Editing a minibinder against an SgcJ/EcaC family oxidoreductase

The starting design was a 65-residue helical minibinder that lay with its second helix across an SgcJ/EcaC family oxidoreductase from Mesorhizobium, while its third helix touched a neighbouring loop.

The target sequence: MSPDSDAGQATQQIVDAFVAAWNTHDAEAFAAIFADDADFTNVFGMKARGRASIEQFHRPIFETMFKDSHLEVMDTQVRPIRPDVIALDMHWSMLRARDPVGNEWPKRHGLISVVVAREQDAWTVVVMHNMDLPEDGMAEAQCELHRPSGATILQRRQSTVSVAERASRWR

The starting binder: SILEELKEEAKHPGSLRSVLKAYFMAFVGKDELFENGELTEEVEKELEEIFELVKERFKELKKQQ

Computed backbone of the complex, before any changes:
């Protein structure tokens, strides 16, 4: 075991490999960061089990809706659980995804929760769960629920912005 | 089956989330059907209809205001 290997270095290498694989739009490289029996869940709850299925899952979307996308990881949170198990959160943003009619999506944000484990001196992703972050309107609606004391809560349900304006901001 | 899942998702009301899920599922589903040797001319036509439905619903949601 090299004295330069540790949990912090392992997680940084995983983050770097994830970002590089996404930004080269390479499904094989993306799947290679996962354990052979890893679990992946996307923002819609669709699941891929195993490295081969994870590659299959991502290949068509890297060739279509994400073929020009650029992902950045803006922040990470690392929590050692055991000497060979680490929980990692990555806050990501993404530009240049394509919508169903071929136009560019607005910038997206999300959170990926990851479990990384060491097996036979290699650190791999064993679990990855992705989620979209809420749009700005959700934060504003939450503030309105807490702002008026005393029972105006039942009055709030009107839409505030057109669907087209919401779609252009966060989709 | 994958195709049955795609058809069921495409029947959902026209929320933006359900449209995007169906869009995502259609790409993943087509590739899986092809690699499993299940992509026939009939299945391909059915998938193309699903893609067009998703696209039309997306346009409708964008037109709201």
């Amino acid at each position: 075991m090299s004295p330069d290997s540790d949990a912090g270095q392992a997680t940084q290498q995983i983050v770097d490999a994830f970002v590089a694989a996404w930004n080269t739009h390479d499904a094989e490289a993306f799947a290679a960061i996962f354990a052979d029996d890893a679990d992946f869940t996307n923002v819609f709850g669709m699941k891929a089990r195993g490295r081969a299925s994870i590659e299959q899952f991502h290949r068509p979307i890297f060739e279509t809706m994400f073929k020009d996308s650029h992902l950045e990881v803006m922040d990470t949170q690392v929590r050692p659980i055991r000497p060979d198990v680490i929980a990692l959160d990555m806050h990501w943003s993404m530009l240049r995804a394509r919508d169903p009619v071929g136009n560019e999506w607005p910038k997206r944000h999300g959170l990926i929760s990851v479990v990384v484990a060491r097996e036979q001196d290699a650190w791999t992703v064993v679990v990855m769960h992705n989620m979209d972050l809420p749009e700005d309107g959700m934060a504003e609606a939450q503030c309105e629920l807490h702002r008026p004391s005393g029972a105006t809560i039942l009055q709030r349900r009107q839409s505030t912005v057109s669907v087209a304006e919401r779609a252009s901001r966060w989709r | 089956s994958i195709l049955e899942e795609l058809k069921e998702e495409a029947k959902h009301p026209g929320s933006l989330r359900s449209v995007l899920k169906a869009y995502f599922m259609a790409f993943v589903g087509k590739d899986e059907l092809f690699e499993n040797g299940e992509l026939t001319e009939e299945v391909e036509k059915e998938l193309e209809e699903i893609f067009e439905l998703v696209k039309e619903r997306f346009k409708e949601l964008k037109k709201q205001q």

In the middle of helix 2, the binder's F24 sat in a hydrophobic patch formed by target F44, M46, F57, I61, M65 and F66. Toward one end of that helix, R17 hydrogen-bonded to the target's backbone, and toward the other, D31 and E35 paired with target R59. From helix 3, F58 rested against the target loop carrying D99, P100, V101 and W105. All structures and rankings here were computed, not measured, so a higher rank means only better predicted binding.

The first trial was E35R, replacing a glutamate that hydrogen-bonded to target Q56 and formed a salt bridge with target R59. It ranked far lower than the start, and the binder could not be placed reliably. Turning an attraction to R59 into a repulsion may have been more than this version of the interface could absorb.

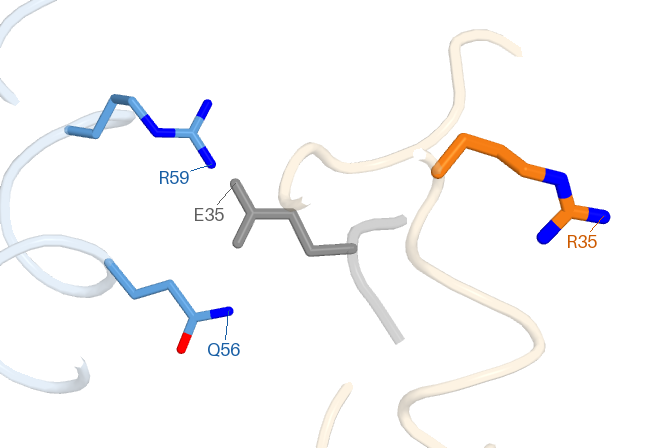
E35R beside target Q56 and R59, with the old side chain in gray, the new one in orange and target residues in blue. These views use one predicted model apiece and draw its polar contacts as dashes; only those that persist from model to model count as bonds in the text.

Next, F27Y added a hydroxyl to a helix 2 ring that leaned on target T64 and M65. This also fell far below the start, leaving the pose uncertain. The hydroxyl may have been forced to shed water without finding a hydrogen-bond partner.

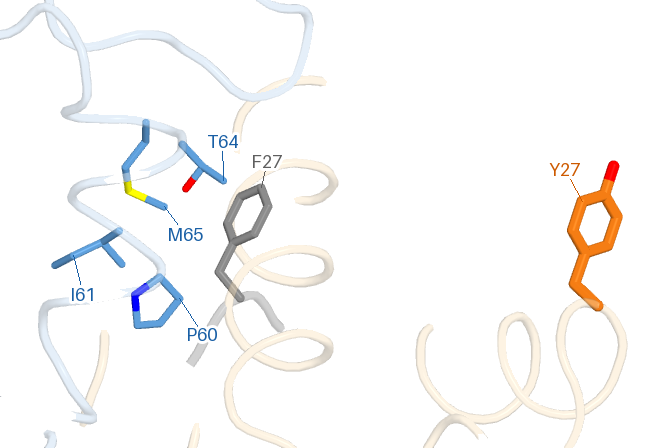
F27Y with target P60, I61, T64 and M65.

F24R put arginine in place of the phenylalanine in the target's hydrophobic patch. The variant ranked far lower and had no dependable placement, probably because burying a charge among aromatic rings and methionines is costly.

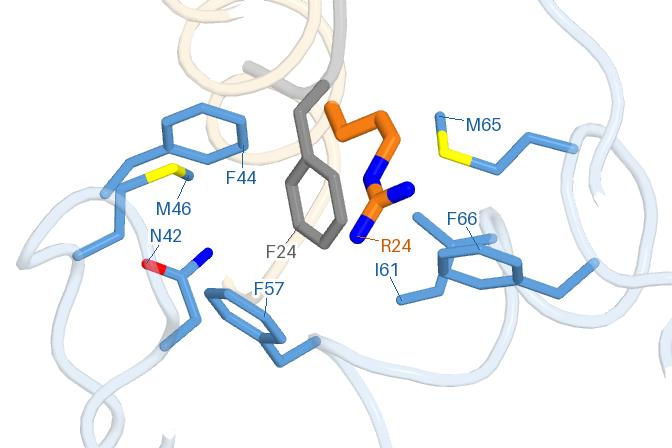
F24R among target F44, M46, F57, I61, M65 and F66.

F24W offered the same patch a larger aromatic side chain. It ranked far higher and became the best design so far. The tryptophan kept all the phenylalanine's partners and also reached target N42. Elsewhere, binder K21 gained contact with target M46, while binder F27 lost target M65, V28 lost target M46, and E35 lost its hydrogen bond to target Q56. Filling the patch more fully plausibly outweighed those losses.

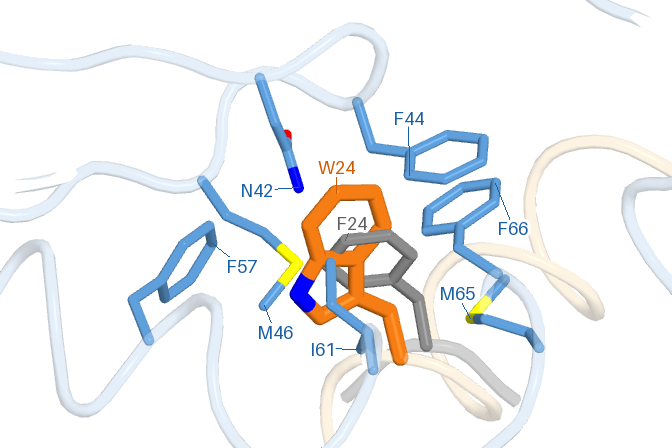
F24W with target N42, F44, M46, F57, I61, M65 and F66.

With W24 in place, L20F/Y23Q/D31L changed helix 2 along its length. L20 had touched target F44, P100 and W105, Y23 had lain against target M65 and P100, and D31 had met target P60 and paired with R59. The combination ranked far lower than the best design so far, and no trustworthy pose emerged. Crowding at position 20 or the missing salt bridge could have contributed, but neither was tested separately.

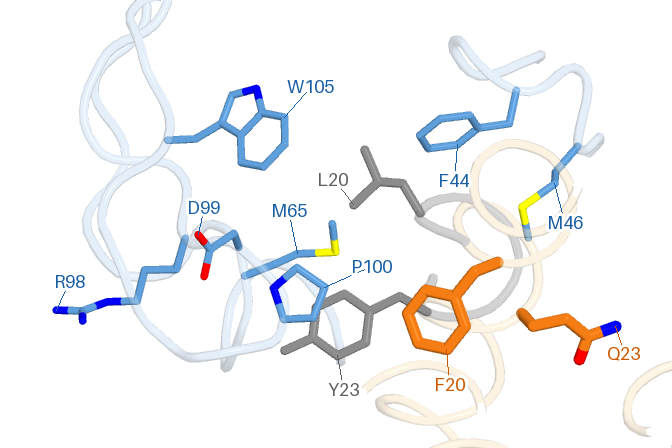
Y23Q and L20F near target F44, M65, P100 and W105.

K21G/F27M/F58M removed a lysine side chain lying on target F44 and M46 and replaced two rings: F27, against target P60 and T64, and F58, against the target's P100 loop. The rank dropped a long way. In a shifted pose, G21 only grazed its old partners, M27 kept its contacts, and M58 lost target V101, although binder V54 picked up target P100. Thinner coverage of the target, or a helix loosened by glycine, might account for the drop.

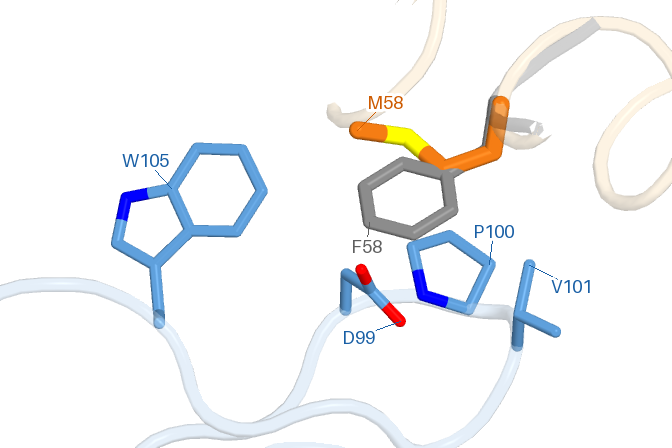
F58M beside target D99, P100, V101 and W105.

In Y23I/M25F/F58Y, the outgoing residues were the tyrosine against target M65 and P100, a methionine touching target M46, and the helix 3 ring on the P100 loop. This variant ranked far lower as well. Its position on the target was unresolved, so the contacts could not show which edit was responsible.

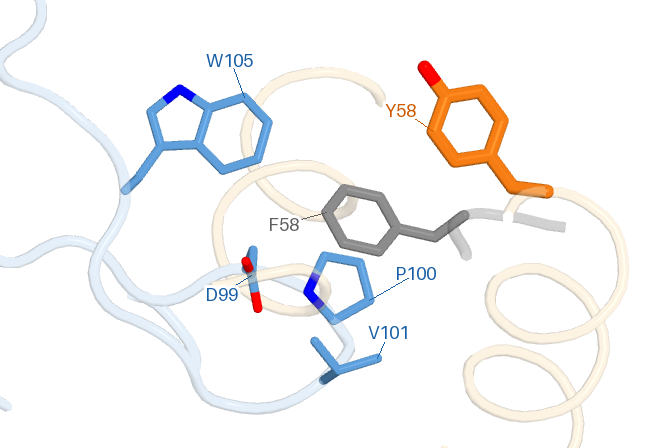
F58Y beside target D99, P100, V101 and W105.

Y23Q/W24F/E35R replaced that same tyrosine, returned the tryptophan in the hydrophobic patch to phenylalanine, and reversed the charge paired with target R59. It ranked higher, and all three edits were carried forward. The pose shifted, and Q23 kept the tyrosine's contacts while hydrogen-bonding to target W105 and the backbone of target R98. F24 retained the tryptophan's partners, and R35 hydrogen-bonded to target Q56 despite the like charge of R59 nearby. Binder F27, V54 and K55 gained target M65, P100 and V101 respectively, while K21 lost target M46.

E35R had ranked far lower alone, as had Y23Q in other company, and W24F undid an earlier gain. The edits therefore seem to have depended on their context, perhaps because the shifted pose allowed the new hydrogen bonds.

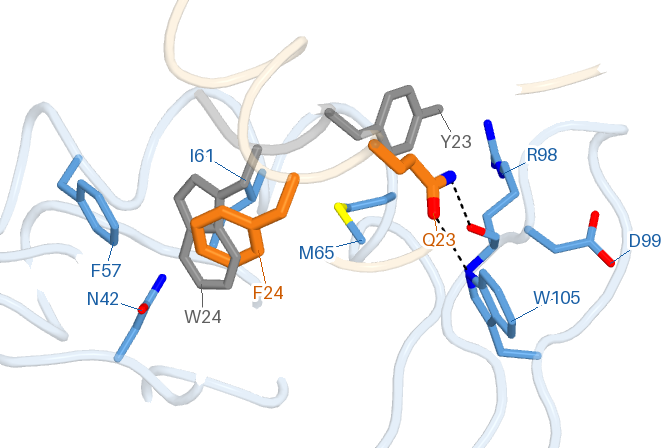
W24F and Y23Q with target N42, F57, I61, M65, R98, D99 and W105.

On this new background, R17Y replaced an arginine that hydrogen-bonded to the backbone of target V43, lay against F44 and now formed a salt bridge with target D132. It ranked far lower, with no settled pose. Tyrosine can cover a hydrophobic surface, but it lacks the charge to pair with D132 and probably could not reproduce the backbone bond.

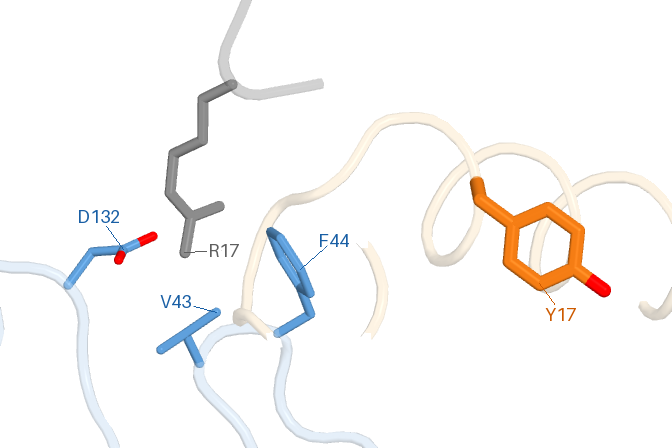
R17Y with target V43, F44 and D132.

L20F/Q23R/K55L altered the leucine now touching target F44, W105 and R108, the glutamine bonded to target R98 and W105, and a helix 3 lysine resting on target P100 and V101. The result was a far lower rank and an unreliable placement. Disrupting the glutamine's hydrogen bonds is one possible cause, and extra bulk at position 20 is another.

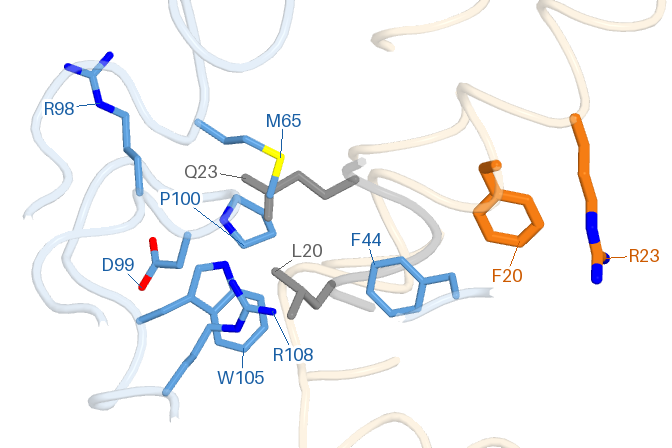
Q23R and L20F near target F44, R98, P100, W105 and R108.

S18G removed the side chain of a helix 2 serine that had no consistent contact with the target. The design ranked higher and took over as the best design so far. Glycine made no lasting contact either, so the contacts do not explain the gain. It may have let the backbone adjust beside binder R17.

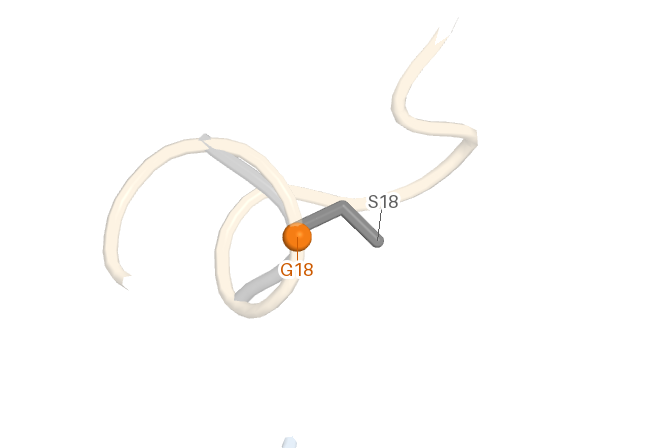
S18G on the binder, with no target residue near enough to be drawn.

With G18 retained, V19L/R35L/K59E changed a valine touching target W105, the arginine bonded to target Q56, and a lysine against target V101. Together the edits ranked far lower. Each new side chain still met the same partner, but the pose moved and leucine could not hydrogen-bond to Q56. That loss may have mattered, as may a new negative charge near the loop carrying target D99.

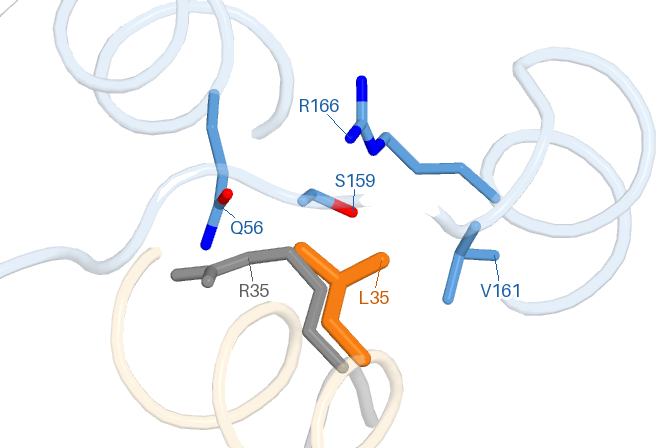
R35L with target Q56, S159, V161 and R166.

S15T/F24Q/R35E involved a loop serine with no regular target partner, the ring in the hydrophobic patch, and again the arginine at target Q56. This variant ranked lower. T15 found no steady partner, E35 restored the salt bridge to target R59, and binder V19 gained target P100, but Q24 reached only target I61 and M65. Leaving much of the patch uncovered was a likely cost, though the trial did not isolate it.

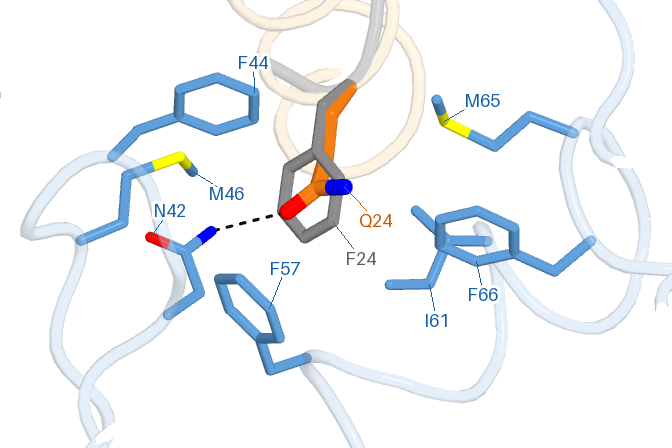
F24Q among target F44, M46, F57, I61, M65 and F66.

R17F/L20V/F24N replaced the arginine linked to target V43 and D132, the leucine against target W105 and R108, and the central ring, all of which also touched target F44. It too ranked below the best design so far. F17 kept only target F44, V20 lost target R108, and N24 reached just target F44, M46 and M65. Binder L16 and V19 came away from target W105, and Q23 lost its bond to target R98. The cost was probably spread over polar and hydrophobic contacts alike.

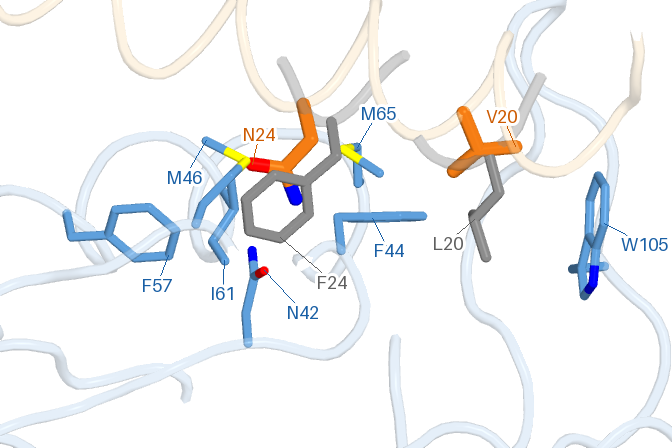
F24N and L20V with target F44, M46, F57, I61, M65 and W105.

K55R exchanged the lysine on target P100 and V101 for another positive residue. Conservative as it looked, it ranked far lower, and the binder's placement became doubtful. Arginine's broad tip may have fitted poorly against the loop, but the contacts do not explain so large a fall.

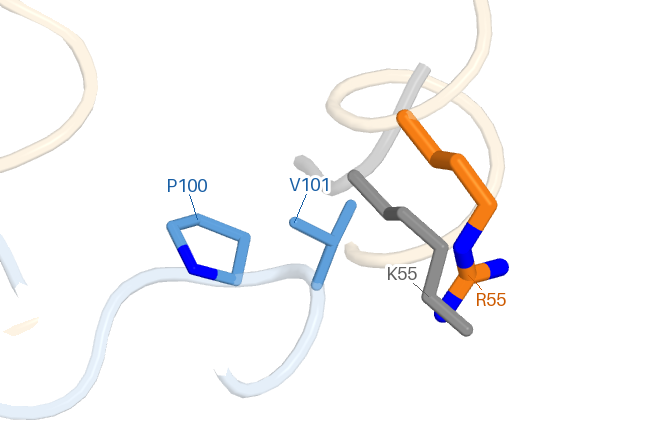
K55R beside target P100 and V101.

Q23K put lysine where glutamine had touched target M65 and P100 and hydrogen-bonded to R98 and W105. The variant landed far lower in the ranking, without a credible pose. Glutamine's neutral amide can both donate and accept hydrogen bonds, whereas lysine only donates, and its charge probably suited this sheltered spot less well than either glutamine or the original tyrosine.

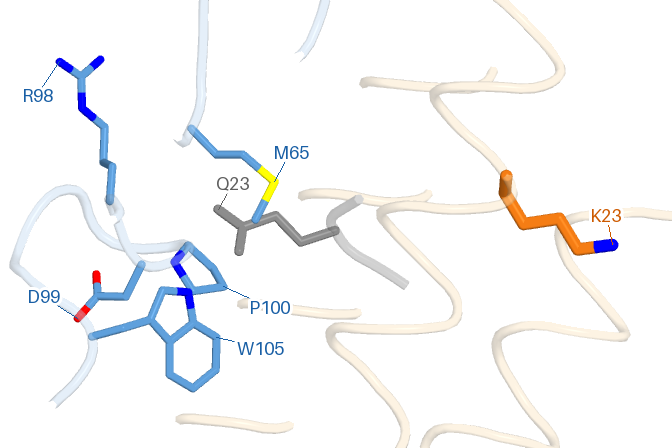
Q23K with target M65, R98, D99, P100 and W105.

The best design overall was S18G/Y23Q/E35R, which ranked far higher than the start and had a confidently predicted interface.

Its sequence: SILEELKEEAKHPGSLRGVLKAQFMAFVGKDELFRNGELTEEVEKELEEIFELVKERFKELKKQQ

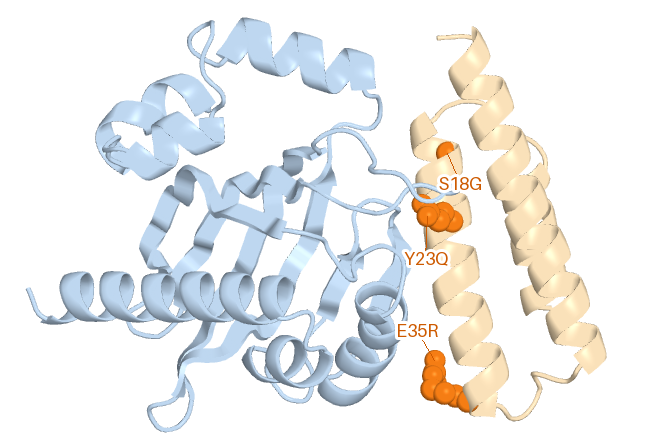
The final complex, with the target in pale blue, the binder in pale orange and the side chains that differ from the start as orange spheres.

For this target, the predictions favor an aromatic residue at binder position 24 to fill the hydrophobic patch: tryptophan ranked far higher in the starting background, and phenylalanine served in the final one. Around it they favor nonpolar side chains such as L20, M25, F27 and V28, with V54, K55, F58 and K59 of helix 3 covering the target's P100 loop. The preferred polar contacts come from R17, reaching target V43 and D132, and from a neutral Q23, reaching target R98 and W105. Q23 and R35, which bonded to target Q56, helped only as part of a combined change, while glycine at 18 helped alone for unclear reasons. The predictions argue against a positive charge at 23 or 24, tyrosine at 17 or 27, and arginine at 55, and, less certainly, against small polar residues at 24.